User: The target is the Colicin D immunity protein domain-containing protein from Bacillota.

Target sequence: MSRGTATKFMMTFVQEYLDGKRSRLDFDLDFNHYLIKHYAKMERENPDLAECFNYYLAEEGFDQAVGLSDDQHRRLIQKQFNEFKAALRDGFF

Starting nanobody: QLQLVESGGGLVQAGGSMRLSCAASRSIGGLEVGWHRQAPGKQRELVAKIWLKDTDYADSVKGRFTISRDNTKNTVYLQMNSLKVEDTAVYYCAASKKGSNEDYWGQGTQVTVSS

The predicted pose of the binder on its target:
């Protein structure tokens, strides 16, 4: 609960895909749309955390997952989400 | 608790190259990580720092040194090219929250550049 509403939304969106509650198709269609929609509010909540999310989940996650098999896609997004969550847990923001 | 361990130092001739490694005991991807150095009788000085993909360098090393990271290994590197005798120092890895004083320090690794 120390994270703001927009950041929490984006984390939940990613977690739902990784948990199998959202298809890869839904994730791929909606990820950039939601990130663009919410990014300004994520920055107002915590600018360093927003940049961290963009780096791990967009640049190093979503963008690199294009064209991967479903298994490879899920593994890469899971790996990048774990990196993002570790940064939060370590109290860096 | 975060532990940082530097490696890769040693003796090198002027003009040579060397890569230092800073291995972290856990994830450091959210931290600002920097390399500092201290020559005998001098104050410790920042050499390079990295946060996410953003890097910054001391003027004395620009164009010769490159800081980078490998998140899969929890490691930050300092590639040092065109080494000069003046680069001789103990090199320390340090980590902190972005924009903060350094909270965690390694023990250092000696770099000696001979003419």

Model: All structures and binding effects here are predicted rather than measured.

User: Numbering sequentially along each chain, would the nanobody mutation Lys98Asp hurt its grip on the target?

Model: Yes, it is predicted to weaken binding. Lys98, in CDR3, forms a salt bridge with target Asp48, and the variant has no reliable pose. Aspartate reverses the charge, probably turning attraction into repulsion. The starting design remains the running best.

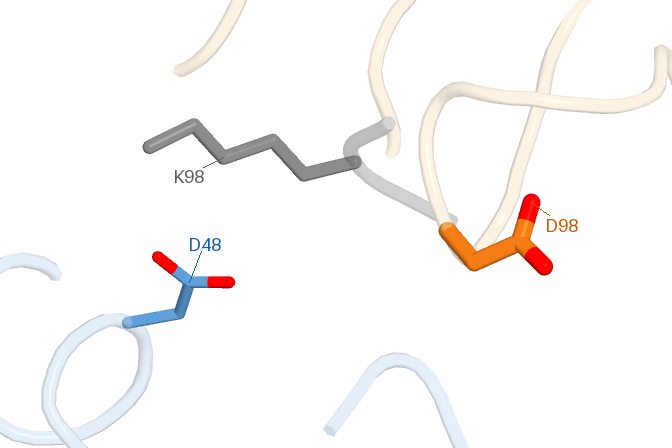
Lys98Asp is laid onto the earlier pose beside target Asp48, with the old side chain gray, the new one orange and the target blue. Each close-up shows one of several predicted models, with close polar atoms joined by dashes; the description keeps to bonds found in a majority of the models.

User: Does Lys97Tyr improve recognition of the target?

Model: No, predicted recognition worsens. Lys97 in CDR3 rests against target Phe92, presumably through its flexible hydrocarbon stem. A rigid ring may fit there less easily, though the variant's placement is too uncertain to tell.

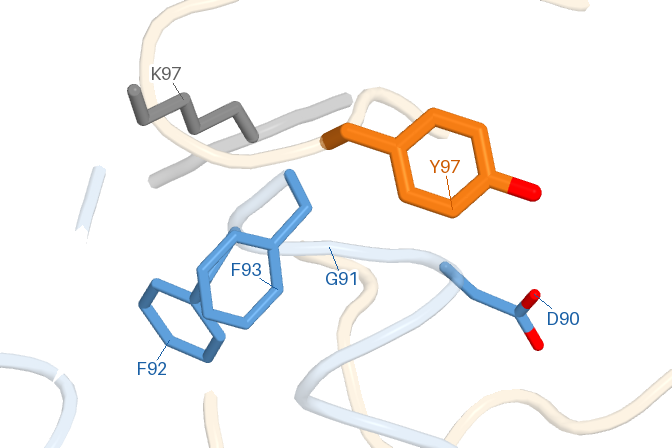
Lys97Tyr is shown with target Asp90, Gly91, Phe92 and Phe93.

User: Is Lys98Pro better, worse or a tie?

Model: Worse, by prediction, and no clear binding mode emerges. Proline lacks the charge that pairs with target Asp48 and also restricts the backbone, so it may distort CDR3.

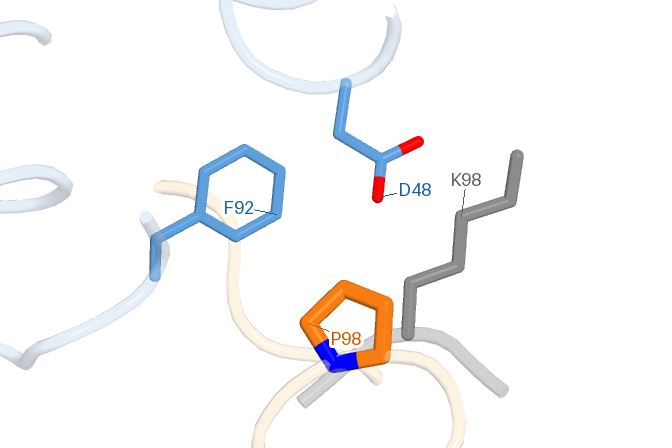
Lys98Pro is shown with target Asp48 and Phe92.

User: Would Gly30Ala/Lys98Ser loosen the binder's hold?

Model: Yes, weaker binding is expected. Gly30 in CDR1 only grazes target Tyr56, Ala87, Phe92 and Phe93, while serine cannot reproduce the lysine's salt bridge to target Asp48. The new contacts are uncertain, and neither mutation can be blamed alone.

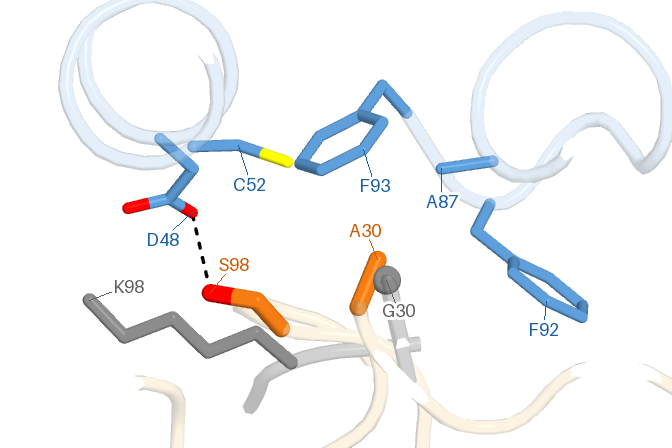
Gly30Ala/Lys98Ser is shown with target Asp48, Cys52, Ala87, Phe92 and Phe93.

User: Does Trp51His confer better recognition?

Model: No, modelled recognition declines. Trp51 in CDR2 lies against target Asp48, Glu51 and Phe93. Histidine's smaller, more polar ring probably covers that patch less well, although there is no dependable pose to confirm it.

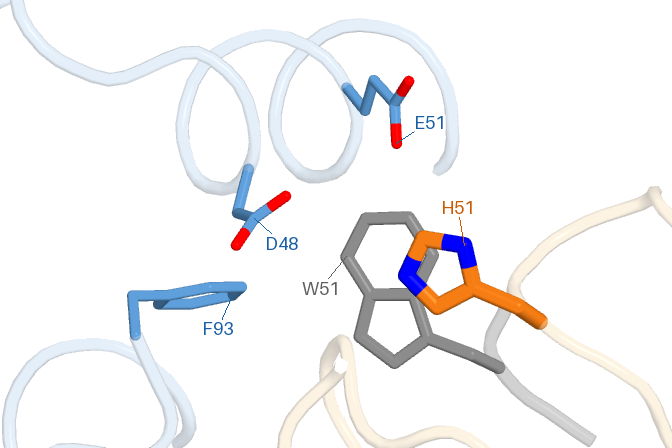
Trp51His is shown with target Asp48, Glu51 and Phe93.

User: How would you tag Leu52Phe: better, worse or tie?

Model: A predicted tie. Leu52 in CDR2 sits against target Glu51, Cys52 and Tyr55, and phenylalanine keeps these and adds Tyr56. Binder Arg69 and Asn71 gain hydrogen bonds to target Tyr56 and Tyr55 respectively, and binder Lys53 packs against target Glu59.

However, binder Gly29 loses its backbone hydrogen bond to target Tyr56, and binder Lys98 its salt bridge. The gains and losses appear to cancel, and the mutation is not kept.

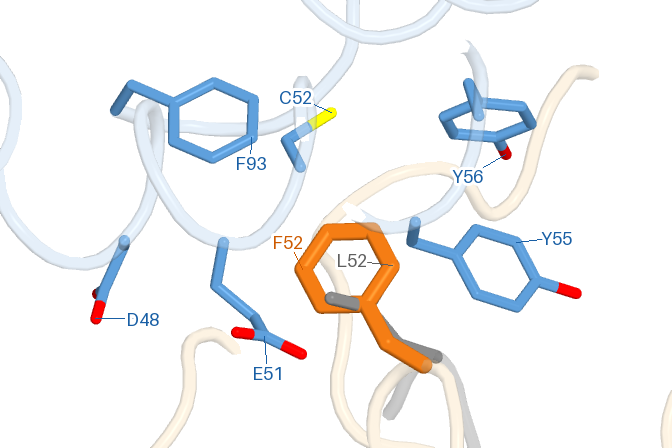
Leu52Phe is shown with target residues including Glu51, Cys52, Tyr55 and Tyr56.

User: Would Ser27Val hurt the binder's grip?

Model: Yes, computed binding weakens, and the pose becomes uncertain. Ser27 in CDR1 brushes target Glu83, Ala86 and Asp90. A branched hydrophobic side chain may suit this acidic patch poorly, but such light contacts explain little.

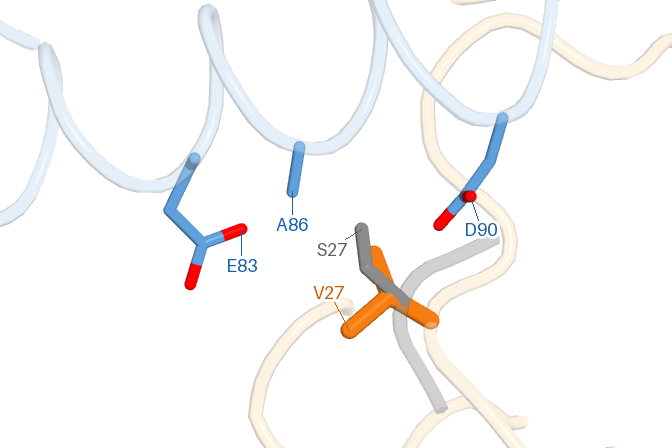
Ser27Val is shown with target Glu83, Ala86 and Asp90.

User: Does Gly29Met improve recognition?

Model: No, recognition is predicted to worsen. Gly29 in CDR1 hydrogen-bonds through its backbone to target Tyr56, whereas the variant cannot be placed reliably. Adding a side chain may disturb the loop shape that presents this bond.

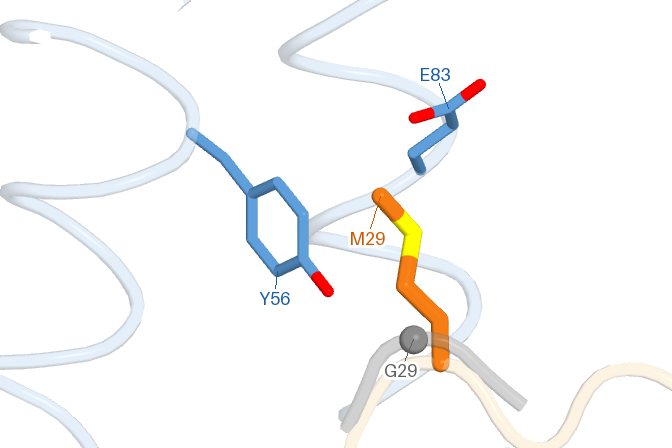
Gly29Met is shown with target Tyr56 and Glu83.

User: Better, worse or tie for Gly29Asn/Leu52Pro?

Model: Worse in the predictions, with no settled pose. The design replaces both the glycine bonded to target Tyr56 and the leucine covering target Glu51, Cys52 and Tyr55. Either change could reshape its loop, and their effects cannot be separated.

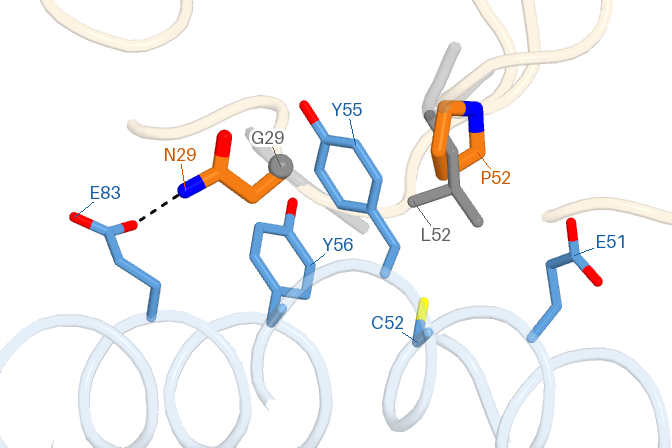
Gly29Asn/Leu52Pro is shown with target Glu51, Cys52, Tyr55, Tyr56 and Glu83.

User: Would Arg26Lys/Leu52Asn weaken the hold on the target?

Model: Yes, it is expected to. Arg26 in CDR1 forms a salt bridge with target Asp90, and lysine keeps the charge with less reach. Asparagine puts a polar amide where leucine meets target Cys52 and Tyr55. Either could matter, and the new arrangement is unresolved.

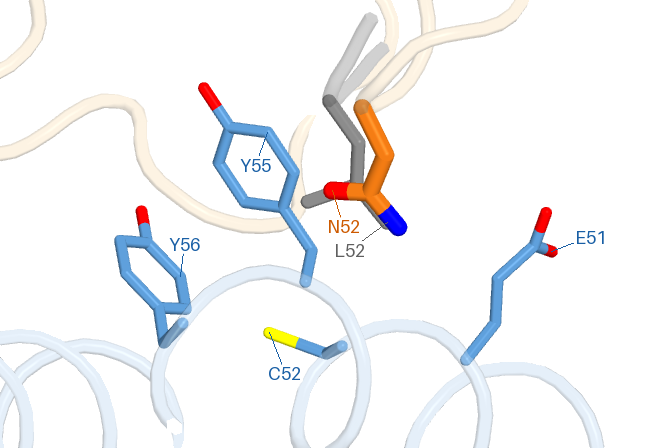
Leu52Asn is shown with target Glu51, Cys52, Tyr55 and Tyr56.

User: Does Gly30Asp/Leu52Phe give better recognition?

Model: No, computed recognition worsens, leaving no trustworthy pose. Leu52Phe alone ties, which points to the aspartate or the combination. A charge may be unwelcome where the glycine skims hydrophobic target Ala87 and Phe92.

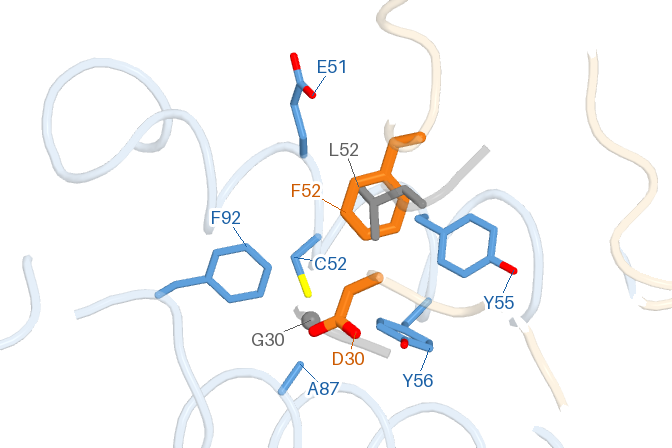
Gly30Asp/Leu52Phe is shown with target residues including Tyr55, Tyr56, Ala87 and Phe92.

User: Which tag fits Gly30Pro/Leu52Phe: better, worse or tie?

Model: Worse, as modelled. Again the phenylalanine is tolerated alone, so proline or the pairing is suspect. Proline may force an unsuitable CDR1 shape near target Tyr56 and Ala87, though the resulting contacts are unclear.

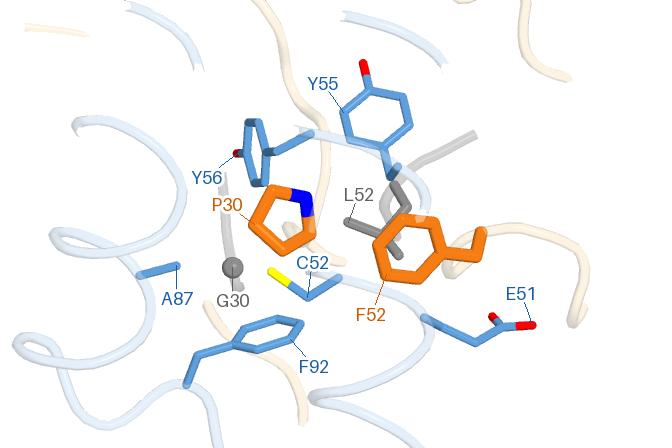
Gly30Pro/Leu52Phe is shown with target residues including Cys52, Tyr56, Ala87 and Phe92.

User: Would Gly30Tyr hurt the binder's grip?

Model: No, predicted binding holds about steady. Where glycine makes only glancing contact, tyrosine lies against target Ala86 and Ala87 and makes a backbone hydrogen bond to target Tyr56. Binder Lys53 also meets target Tyr55. A large residue can evidently fit, but it brings no clear gain, so the starting design is still the running best.

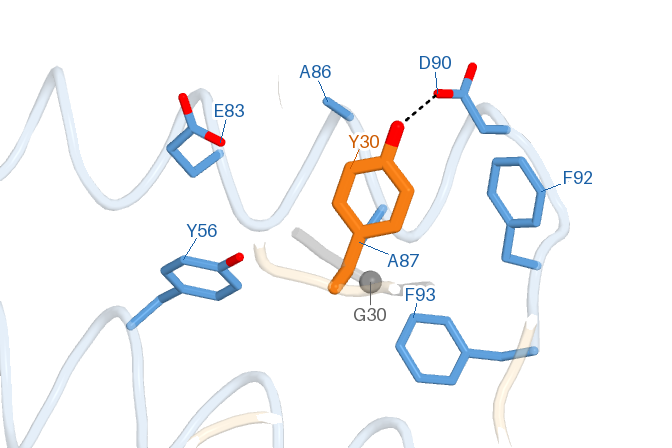
Gly30Tyr is shown with target residues including Tyr56, Ala86 and Ala87.

User: Does Gly30Gln improve recognition?

Model: No, recognition is expected to worsen, and no convincing pose appears. Since tyrosine fits, size alone is an unlikely cause. A flexible polar amide may be a poor partner for target Ala87, Phe92 and Phe93.

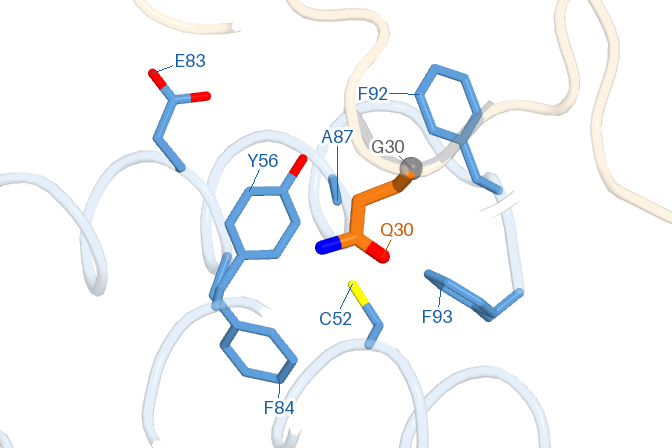
Gly30Gln is laid onto the earlier pose among target residues including Tyr56, Ala87, Phe92 and Phe93.

User: Is Leu31Tyr better, worse or a tie?

Model: Worse, according to the predictions. Leu31 in CDR1 makes hydrophobic contact with target Phe92. Tyrosine may be too bulky or too polar at its tip for that spot, though its position is uncertain.

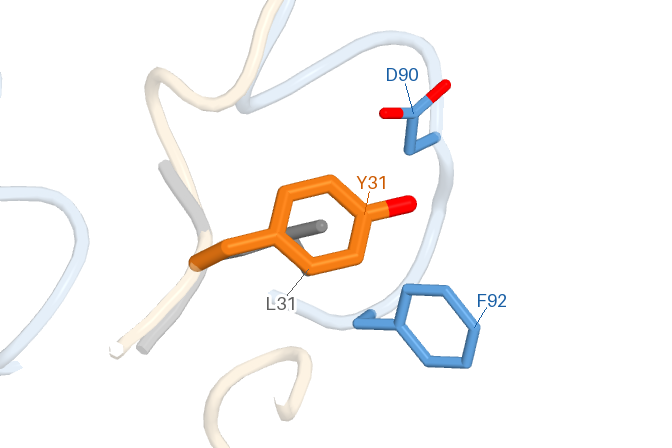
Leu31Tyr is shown with target Asp90 and Phe92.

User: Would Asp54Thr/Lys97Glu loosen the binder's hold?

Model: Yes, modelled binding weakens, with no well-defined pose. Threonine removes a CDR2 negative charge close to target Glu51, which might help. Glutamate, however, replaces the lysine resting on target Phe92 and brings a new negative charge toward an acidic surface. Neither effect is isolated.

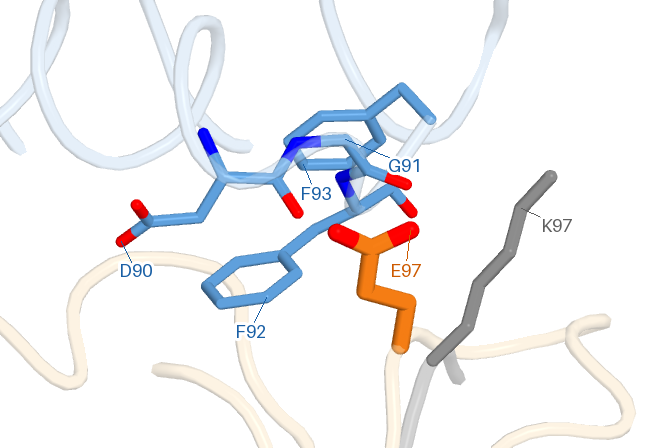
Lys97Glu is laid onto the earlier pose beside target Asp90, Gly91, Phe92 and Phe93.

User: Does Lys53Gly/Asp103Phe confer better recognition?

Model: Yes, predicted recognition improves greatly, and this design becomes the running best. In CDR2, Lys53's salt bridge to target Glu59 gives way to a glycine that just brushes target Tyr55. Position 103 in CDR3 has no stable target contact before or after.

Elsewhere, binder Ser27 settles against target Asp90, and framework Asn71 gains packing and a hydrogen bond with target Glu83. Binder Lys97 loses its contact with target Phe92, and binder Lys98 its salt bridge. This suggests that the nanobody reseats itself, but neither mutation can take the credit alone.

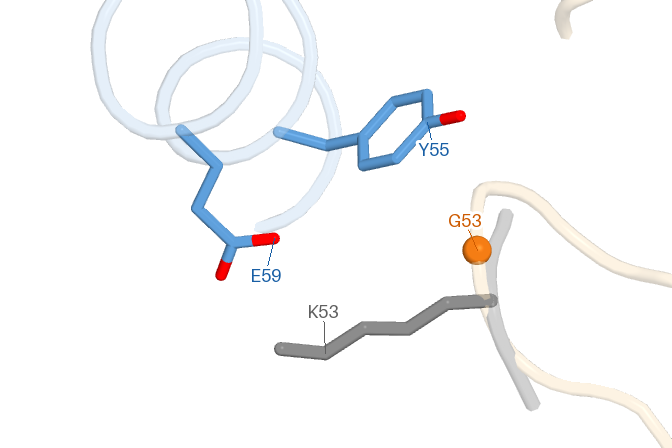
Lys53Gly is shown with target Tyr55 and Glu59.

User: On that background, is Gly29Ala/Gly30Asn better, worse or a tie?

Model: Far worse, by prediction, so the running best stands. Binder Gly29 bonds to target Tyr56, and binder Gly30 lightly touches target Ala87 and Phe92. With both replaced, no credible pose remains. CDR1 may lose a shape it needs, though either mutation could be responsible.

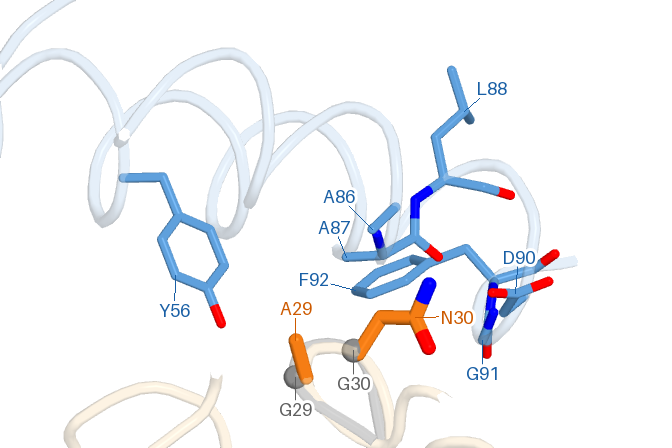
Gly29Ala/Gly30Asn is laid onto the earlier pose near target residues including Tyr56, Ala87 and Phe92.

User: Would Glu102Asp hurt the running best's grip?

Model: No, it is predicted to improve it greatly, and it is kept. Neither residue at this CDR3 position makes lasting target contact, yet binder Trp51 picks up packing against target Phe93, and binder Lys97 returns to target Phe92. The charge is unchanged, so the shorter side chain may act indirectly through loop shape.

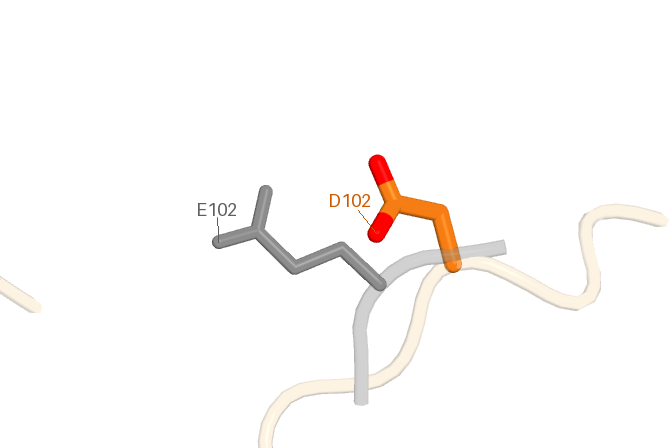
Glu102Asp is shown with no target residue close enough to draw.

User: Which design is best overall, and what does this target want from a binder?

Model: The best carries Lys53Gly/Glu102Asp/Asp103Phe. It is predicted to bind far better than the start, with a confidently modelled interface.

Final sequence: QLQLVESGGGLVQAGGSMRLSCAASRSIGGLEVGWHRQAPGKQRELVAKIWLGDTDYADSVKGRFTISRDNTKNTVYLQMNSLKVEDTAVYYCAASKKGSNDFYWGQGTQVTVSS

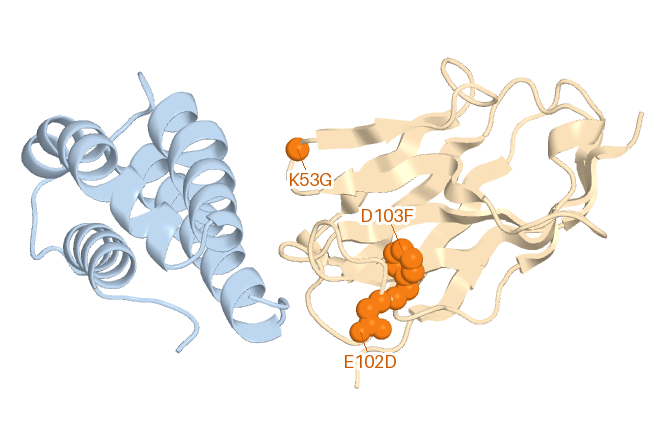
The final complex shows the target in pale blue and the binder in pale orange, with the side chains changed by Lys53Gly/Glu102Asp/Asp103Phe as orange spheres.

The predictions favor hydrophobic packing on the target's helices and its aromatic tail. Binder Trp51 supplies a large ring against target Asp48 and Phe93 and hydrogen-bonds to target Glu51. Binder position 52 suits leucine, with phenylalanine tolerated, against target Glu51, Cys52, Tyr55 and Tyr56. Binder Leu31, Lys97 and Tyr104 gather around target Phe92.

Polar contacts complete the site. The binder's Gly29 backbone bonds to target Tyr56, and its Asn71 to target Tyr56 and Glu83. Binder Arg26 and the small Ser27 meet target Asp90. Lysine is favored at binder position 98 beside target Asp48, although the final contact is packing rather than a salt bridge.

The predictions argue against replacing binder Gly29, shrinking Trp51, putting valine at 27 or tyrosine at 31 or 97, and making 98 acidic. Position 30 accepts glycine or tyrosine but disfavors glutamine. They favor keeping these contact residues while pairing glycine at 53 with phenylalanine at 103 and adding aspartate at 102, even though the last two make no steady contact with the target.